The target is a DUF4426 domain-containing protein from Marinobacterium.

Target sequence: MRSLMVLLLTSLFTLSVHAEQKQIERGYEVHYNAFNSSFVTPEVAAANSILRSKVRALVNVAVFKLEQNGDKTAVRANIKGEASNLLQQIQTIEFKPIIEGDAIYYIGGFRFSEEERMTIELEVTPDPNQAPIKVSFNQTFYTE

Starting nanobody, numbered sequentially: EVQLVESGGGLVQAGGSLRLSCVASGITSPLLGMAWYRQPPGNERDWVATIFFGSTYYADSVKGRFTVSRDNAKNTLYLQMNSLEPEDTATYYCWDLIYQIWGQGTLVTVSS

Backbone model:
Amino acid sequence: MRSLMVLLLTSLFTLSVHAEQKQIERGYEVHYNAFNSSFVTPEVAAANSILRSKVRALVNVAVFKLEQNGDKTAVRANIKGEASNLLQQIQTIEFKPIIEGDAIYYIGGFRFSEEERMTIELEVTPDPNQAPIKVSFNQTFYTE
Amino acid sequence: EVQLVESGGGLVQAGGSLRLSCVASGITSPLLGMAWYRQPPGNERDWVATIFFGSTYYADSVKGRFTVSRDNAKNTLYLQMNSLEPEDTATYYCWDLIYQIWGQGTLVTVSS
Repeated sequence: MRSLMVLLLTSLFTLSVHAEQKQIERGYEVHYNAFNSSFVTPEVAAANSILRSKVRALVNVAVFKLEQNGDKTAVRANIKGEASNLLQQIQTIEFKPIIEGDAIYYIGGFRFSEEERMTIELEVTPDPNQAPIKVSFNQTFYTE
Repeated sequence: EVQLVESGGGLVQAGGSLRLSCVASGITSPLLGMAWYRQPPGNERDWVATIFFGSTYYADSVKGRFTVSRDNAKNTLYLQMNSLEPEDTATYYCWDLIYQIWGQGTLVTVSS
């Protein structure tokens, strides 16, 4: 019984998160996701200086340059982000890079209230000589 | 569509070893963190091991016996389980942090 309920809940969460969240623009592929900080275990969060809270979300961004041979290469980028609610209350998302071998991730966070619908807006600049790639998405967060 | 599929479970005698695999398909994003959980018969699901940015973390009950690893080129998470005990009997689940999805599980039975 509990295993089936957990599988059903996992399926519901995966449907809300499974939507492919990437944007291809000017030869770059920008991947983005947002999730509850409480999904990171306390040990992992402490080791990576991640603030865990039932009312805090994390945003993950990864940027790739598309090569002509079909490969993609992780690249650094300047990332600016904001999270806003339906009352137009705005939080600046400060992103920090995390590098693992050839992989480059950017993690930032913001606060939310139970069942709050948030708009996340990103400006991603992998080439400082070009305009930012603008990404916008919405997600409802639940305290866990 | 992103999917996690576990394999490698089976019946093994106490003291034996098994290697579990979790293949992630339909991925368009690098795997940030992945974990193994297990659910013993009639019990709640327990955390086993996590790999996060190349660092590994283990529950006390499995430290020194289990090793989690990842092949990013194959989008595959592994769990090497050594010195298995009957208490390790469980359905083992793979979980991904970014997509927040579970696999369907693979059963491990350790006989005395």

All structures and outcomes below are computed predictions, and none has been verified by measurement.

## Candidate 1: T28I and Y57F

If T28I and Y57F are introduced into the binder, binding is predicted to weaken. In the starting design, Thr28 in CDR1 grazes a polar target patch that includes Glu20 and Lys72, while Tyr57 in CDR2 rests on the target's helical Val44 and Ala47. Each substitution removes a hydroxyl, but the variant cannot be placed reliably on the target, and neither can be singled out. The starting design remains the running best.

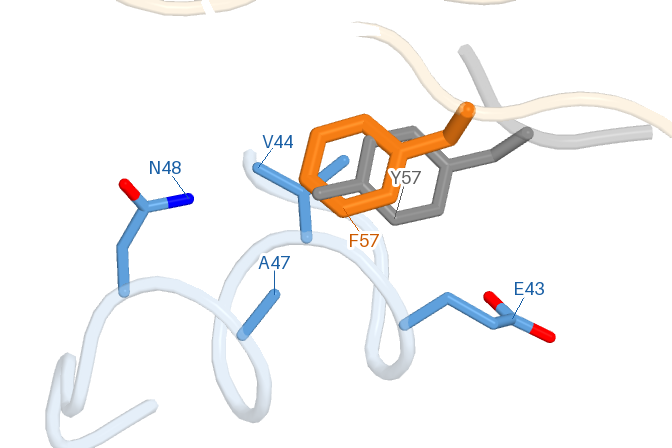
Y57F beside target Glu43, Val44, Ala47 and Asn48, with the old side chain gray, the new one orange and target residues blue. The close-ups each come from a single predicted structure, whose polar contacts are dashed; some don't hold up in repeat predictions, and the text doesn't count them.

## Candidate 2: T28Y

T28Y is scored next, and the predicted verdict is neutral. The binder shifts on the target, and Tyr28 finds no lasting partner. Threonine contributed little contact to begin with, which may explain the indifference. The substitution is not kept.

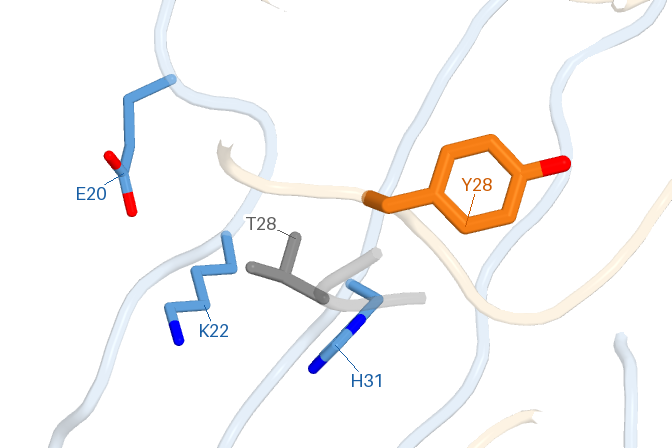
T28Y with target Glu20, Lys22 and His31.

## Candidate 3: T28S

The T28S variant is predicted to bind better than the running best. Where threonine only brushed the surface, Ser28 hydrogen-bonds to target Glu20 and, through its backbone, to target Lys72. Shedding the methyl group while keeping the hydroxyl plausibly lets the loop settle against these charged residues. T28S is carried forward.

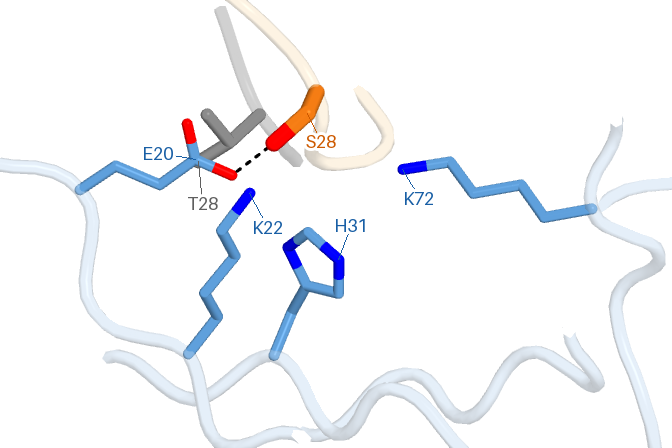
T28S with target Glu20, Lys22, His31 and Lys72.

## Candidate 4: L32F and Y99R

Together, L32F and Y99R are predicted to impair binding. Leu32 in CDR1 lies against target Phe35, Asn60, Tyr105 and Ile107, whereas Phe32 keeps only Asn60 and Tyr105. In CDR3, Tyr99 rests on target Glu20, but Arg99, despite its complementary charge, merely skims target Asn33.

The binder also loses the salt bridge from Arg70 to target Glu100 and the packing of Leu97 on target Phe39 and Val40. This candidate alone cannot apportion the loss, and both substitutions are dropped.

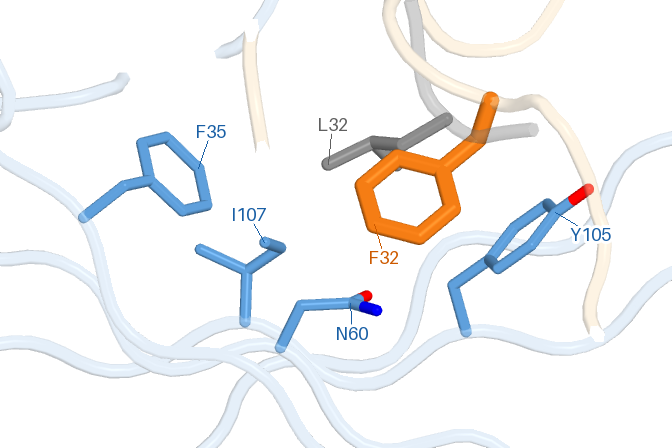
L32F with target Phe35, Asn60, Tyr105 and Ile107.

## Candidate 5: Y99Q

Relative to the running best, Y99Q seems in the model to disfavor complex formation. Gln99 replaces the ring's contact with target Glu20 with nothing persistent. Binder Ser29, Thr50 and Ile101 also disengage from target His31, Val44 and His18, respectively, suggesting that the ring helps seat the binder more broadly. Tyr99 stays.

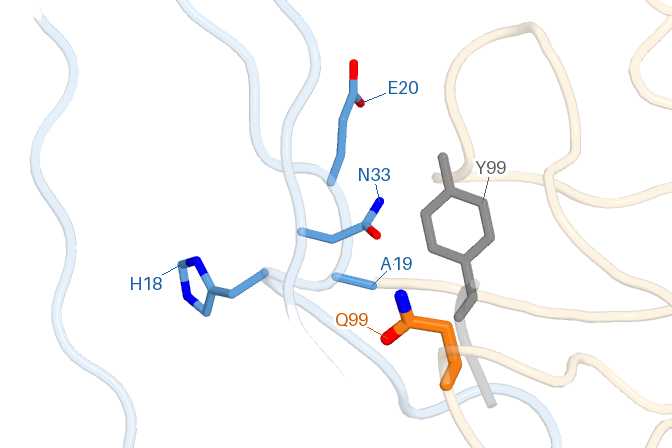
Y99Q with target His18, Ala19, Glu20 and Asn33.

## Candidate 6: S29L

S29L is expected to make the nanobody a poorer binder than the running best. Ser29 in CDR1 sits against target His31, and leucine reaches both His31 and Glu20. However, the backbone hydrogen bond from binder Ser28 to target Lys72 disappears, as does the contact of binder Ile101 with target His18. A larger nonpolar group may displace the loop from its polar partners. Ser29 is retained.

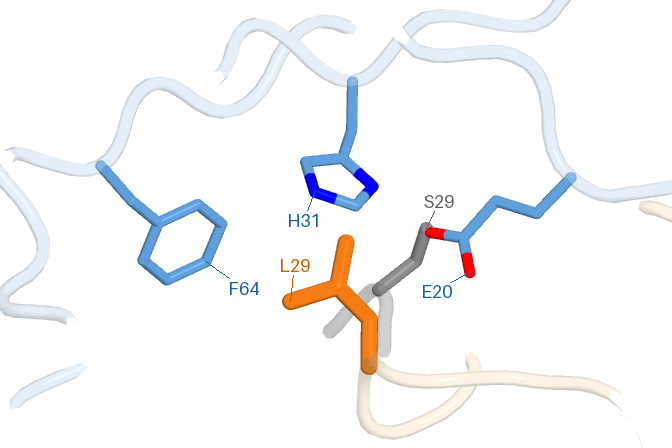
S29L with target Glu20, His31 and Phe64.

## Candidate 7: L32F

If L32F is introduced alone, binding is predicted to stay about the same. Phenylalanine preserves leucine's contacts with target Phe35, Asn60 and Tyr105 but gives up Ile107. This largely hydrophobic site appears to tolerate the ring without rewarding it, which implicates Y99R, alone or in combination, in the loss in candidate 4. Leu32 is kept.

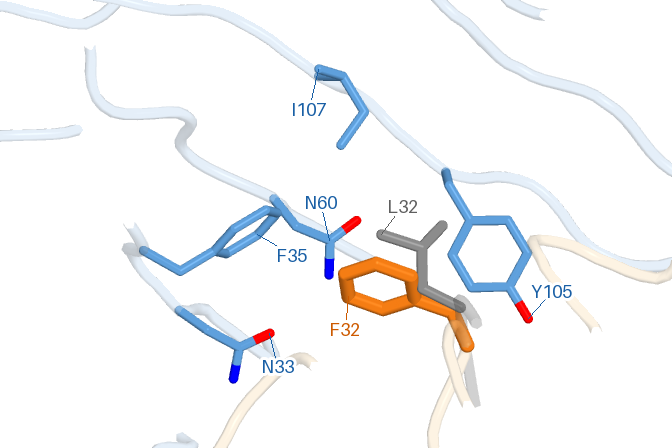
L32F with target Asn33, Phe35, Asn60, Tyr105 and Ile107.

## Candidate 8: L97Y

For L97Y, the computed verdict is a loss. Leu97 in CDR3 nestles against target Phe35, Phe39 and Val40, whereas tyrosine makes only glancing contact with Phe35, Phe39 and Thr41. The longer, hydroxyl-tipped ring probably fits this nonpolar cluster less well. New contacts from binder Trp47 to target Thr41 and binder Gln100 to target Phe35 do not compensate, and Leu97 stays.

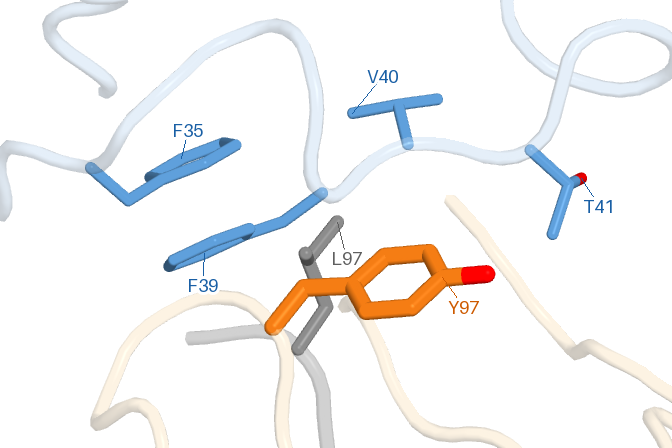
L97Y with target Phe35, Phe39, Val40 and Thr41.

## Candidate 9: F52H

The F52H variant is predicted to bind far worse than the running best. Phe52 in CDR2 covers target Val44, Asn48 and Ile50, in and just beyond a helix. The histidine variant yields no reliable bound arrangement, so its contacts cannot be read. A smaller, polar ring is plausibly a poor replacement on this mostly hydrophobic surface. Phe52 is retained.

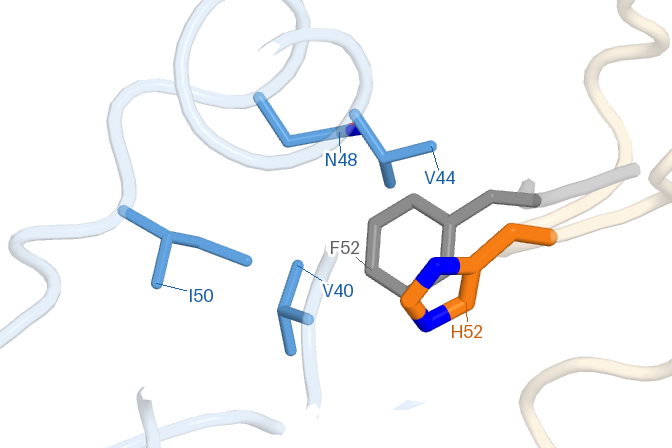
F52H with target Val40, Val44, Asn48 and Ile50.

## Candidate 10: I98N

I98N is predicted to improve binding. The binder's Ile98, in CDR3, simply leans on target Asn33. Asparagine keeps that contact and hydrogen-bonds to both Asn33 and Asn60 on the target's strands. An amide can donate and accept hydrogen bonds, which likely suits these partners better than a hydrocarbon does.

Binder Glu1 and Val2 also gain contact with target Val17 and Glu20, while binder Phe53 leaves target Ile107. I98N joins T28S in the running best.

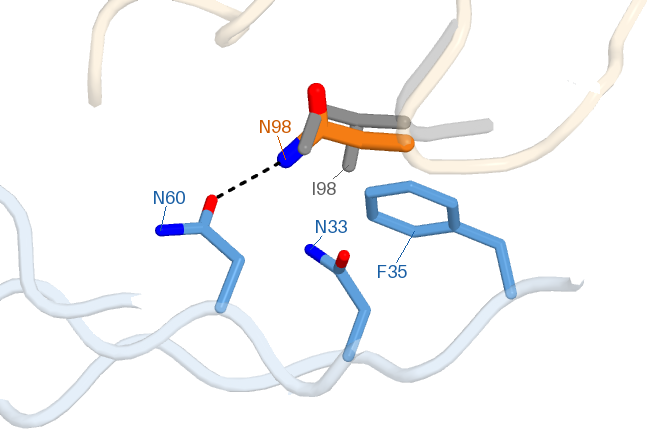
I98N with target Asn33, Phe35 and Asn60.

## Candidate 11: L32N

Relative to the running best, L32N appears to disfavor the modelled complex. Asn32 hydrogen-bonds to target Asn60 and touches Tyr105, but abandons leucine's packing on Phe35 and Ile107. Since phenylalanine was tolerated, nonpolar coverage seems to matter more here than an added hydrogen bond. Fresh contacts by binder Trp47 and Phe53 do not offset the change, and Leu32 stays.

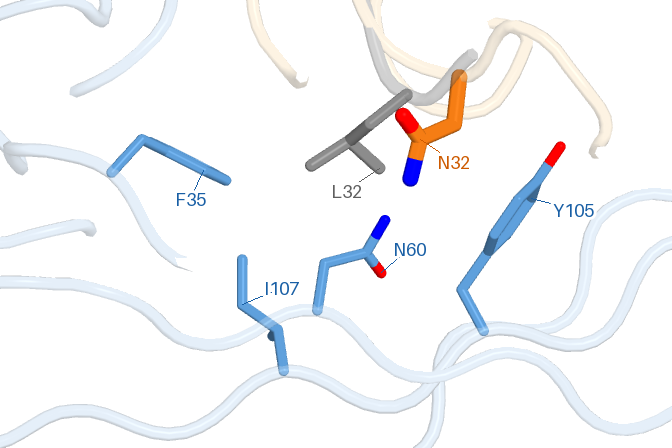
L32N with target Phe35, Asn60, Tyr105 and Ile107.

## Candidate 12: F53R

F53R is predicted to make the nanobody a much poorer binder. Phe53 in CDR2 lies on target Ile98, Glu100 and Tyr105. Arginine forms no salt bridge with Glu100, instead hydrogen-bonding to target Asn48 and keeping only Ile98 of the former partners.

Although binder Pro30 gains target Ala62, binder Val2 loses its packing on target His18 and Glu20, and Ser28 its hydrogen bond to target Lys72. A long, charged side chain here may unsettle the whole binder, and F53R is discarded.

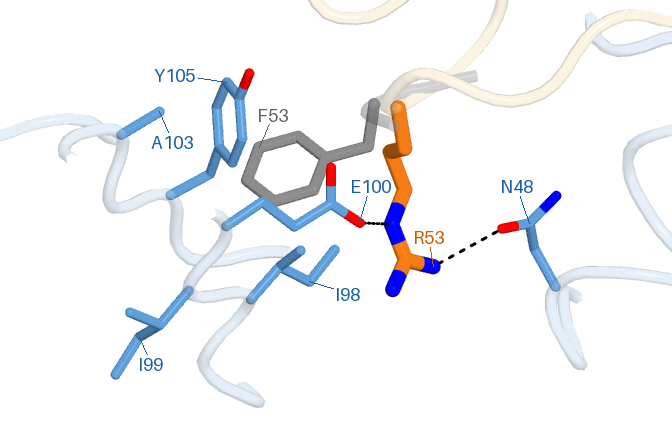
F53R with target Asn48, Ile98, Ile99, Glu100, Ala103 and Tyr105.

## Candidate 13: F53P and T56P

If F53P and T56P are introduced together, binding is expected to improve. Pro53 keeps phenylalanine's contacts with target Ile98 and Tyr105 but leaves Glu100. Position 56, also in CDR2, has no consistent target partner before or after.

New hydrogen bonds link binder framework residues Arg70 and Asn72 to target Tyr105 and Glu100, respectively, and the binder's Asn98 backbone to target Asn33. The prolines may stiffen CDR2, and the smaller residue at 53 may admit the framework, but their contributions cannot be separated. Both are carried forward.

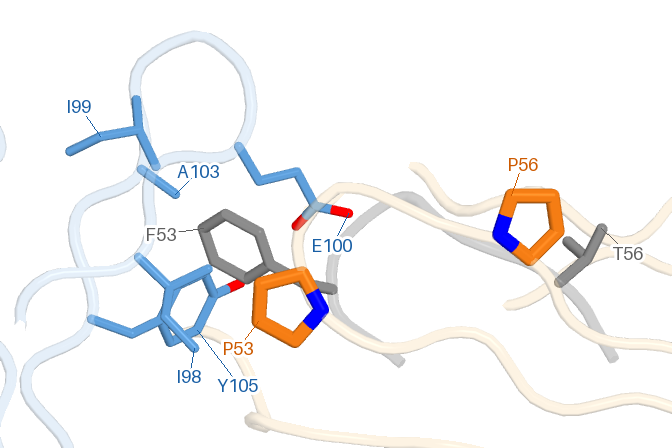
F53P and T56P, with target Ile98, Ile99, Glu100, Ala103 and Tyr105.

## Candidate 14: Y99Q

Y99Q is scored on the new running best, and the predicted verdict is a loss. Tyr99 now only skims target His18 through Gln21 and Asn33, and glutamine no longer reaches Glu20 or Gln21. Neighboring binder Asn98 loses its packing on target Asn33, while binder Pro30, Trp47 and Gly54 gain contacts. These mixed changes do not clearly explain the result. Tyr99 stays.

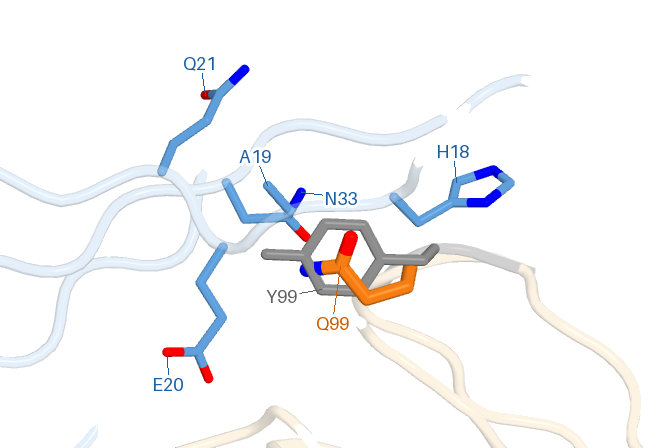
Y99Q with target His18, Ala19, Glu20, Gln21 and Asn33.

## Candidate 15: L32Y and F52Y

The variant with L32Y and F52Y is predicted to bind far worse than the running best. Leu32 occupies the target site around Phe35, Tyr105 and Ile107, and Phe52 spans target Val44, Asn48, Ile50 and Ile98. Burying a hydroxyl at either site could be costly, but no dependable complex emerges and neither substitution is isolated. Both are dropped.

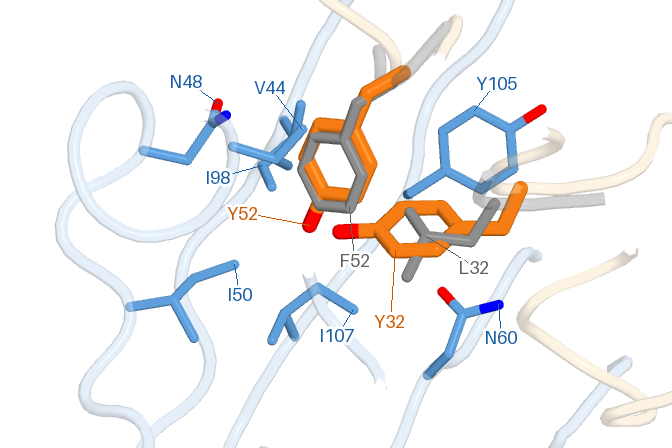
F52Y and L32Y, with target Val44, Asn48, Ile50, Asn60, Ile98, Tyr105 and Ile107.

## Candidate 16: S29N and T50I

S29N with T50I is expected to make no real difference to binding. Asn29 reproduces what serine now does, hydrogen-bonding to target His31 and lying against His31 and Phe64. In CDR2, Ile50 is more hydrophobic than threonine yet makes looser contact with target Val44. Hydrogen bonds appear from binder Ser28 to target Glu29 and from binder Tyr99 to the target's Gln21 backbone. Small effects may cancel, and neither substitution is kept.

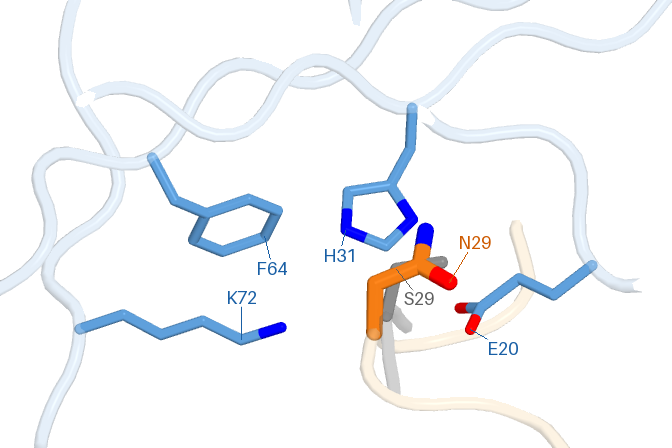
S29N with target Glu20, His31, Phe64 and Lys72.

## Candidate 17: Y99N

Relative to the running best, Y99N seems to disfavor the predicted complex. Asparagine grazes only target His18 and Asn33. Binder Val2 loses its packing and backbone hydrogen bond with target His18, and binder Ile27 comes off target Glu20. As with glutamine, removing the ring may withdraw support from neighboring contacts, even though its own are light. Tyr99 is retained.

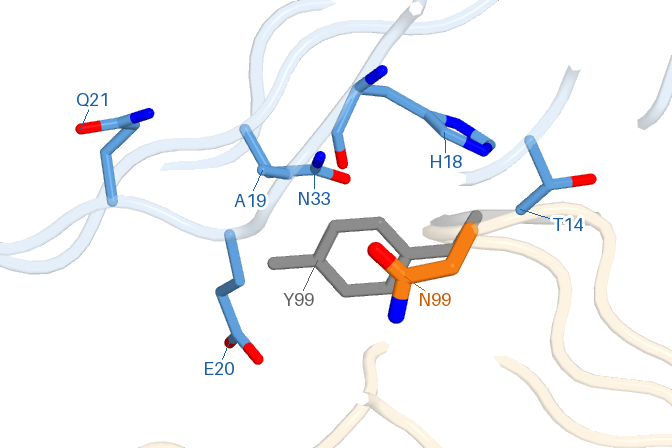
Y99N with target Thr14, His18, Ala19, Glu20, Gln21 and Asn33.

## Candidate 18: S28W

S28W is expected to make the nanobody a poorer binder. Tryptophan maintains hydrogen bonding to target Glu20 and adds packing on Glu20, Lys22 and His31, but loses serine's backbone bond to Lys72. Binder Val2 and Ile27 lose packing, and binder Asn98 its hydrogen bond to target Asn60, while Gly54 gains one to target Glu100. The bulky ring apparently buys local contact at the expense of the overall fit. Ser28 stays.

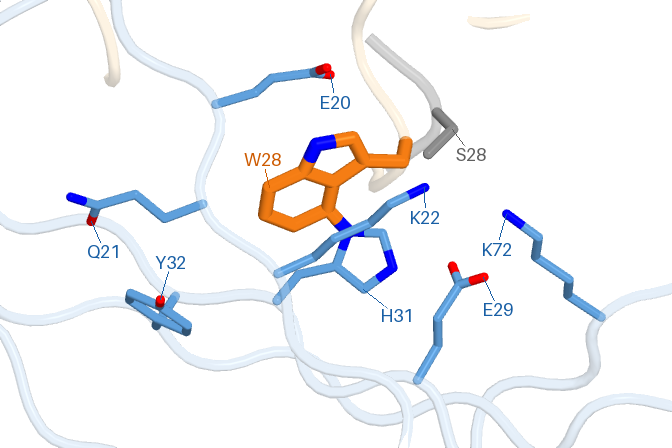
S28W with target Glu20, Gln21, Lys22, Glu29, His31, Tyr32 and Lys72.

## Final design and the target's preferences

The best design overall is candidate 13, carrying T28S, F53P, T56P and I98N. It is predicted to bind far better than the starting nanobody, with a confidently modelled interface.

Final sequence: EVQLVESGGGLVQAGGSLRLSCVASGISSPLLGMAWYRQPPGNERDWVATIFPGSPYYADSVKGRFTVSRDNAKNTLYLQMNSLEPEDTATYYCWDLNYQIWGQGTLVTVSS

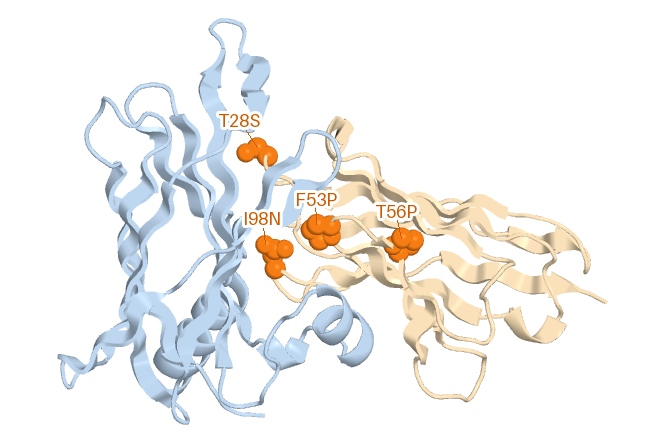
The final complex, with the target pale blue, the binder pale orange and side chains that differ from the start as orange spheres.

The predictions favor nonpolar side chains over the target's hydrophobic surfaces: leucine or phenylalanine at binder position 32 against target Phe35 and Tyr105, Phe52 against target Val44, Ile50 and Ile98, and Leu97 against target Phe35, Phe39 and Val40. Binder Tyr57 and Trp95 add contact with the target's helical residues, though neither is tested alone.

At polar sites, the predictions favor compact hydrogen-bonding residues: Ser28 for target Glu20 and Lys72, serine or possibly asparagine at 29 for target His31, and Asn98 for target Asn33 and Asn60. Prolines at 53 and 56 are favored as a pair, alongside framework Arg70 and Asn72 engaging target Glu100. Tyr99 is preferred to every replacement tried.

The predictions argue against asparagine at 32, histidine at 52, arginine at 53, tyrosine at 97, paired tyrosines at 32 and 52, and replacing the serines at 28 and 29 with tryptophan and leucine, respectively. A new local contact is not favored when it costs established ones elsewhere.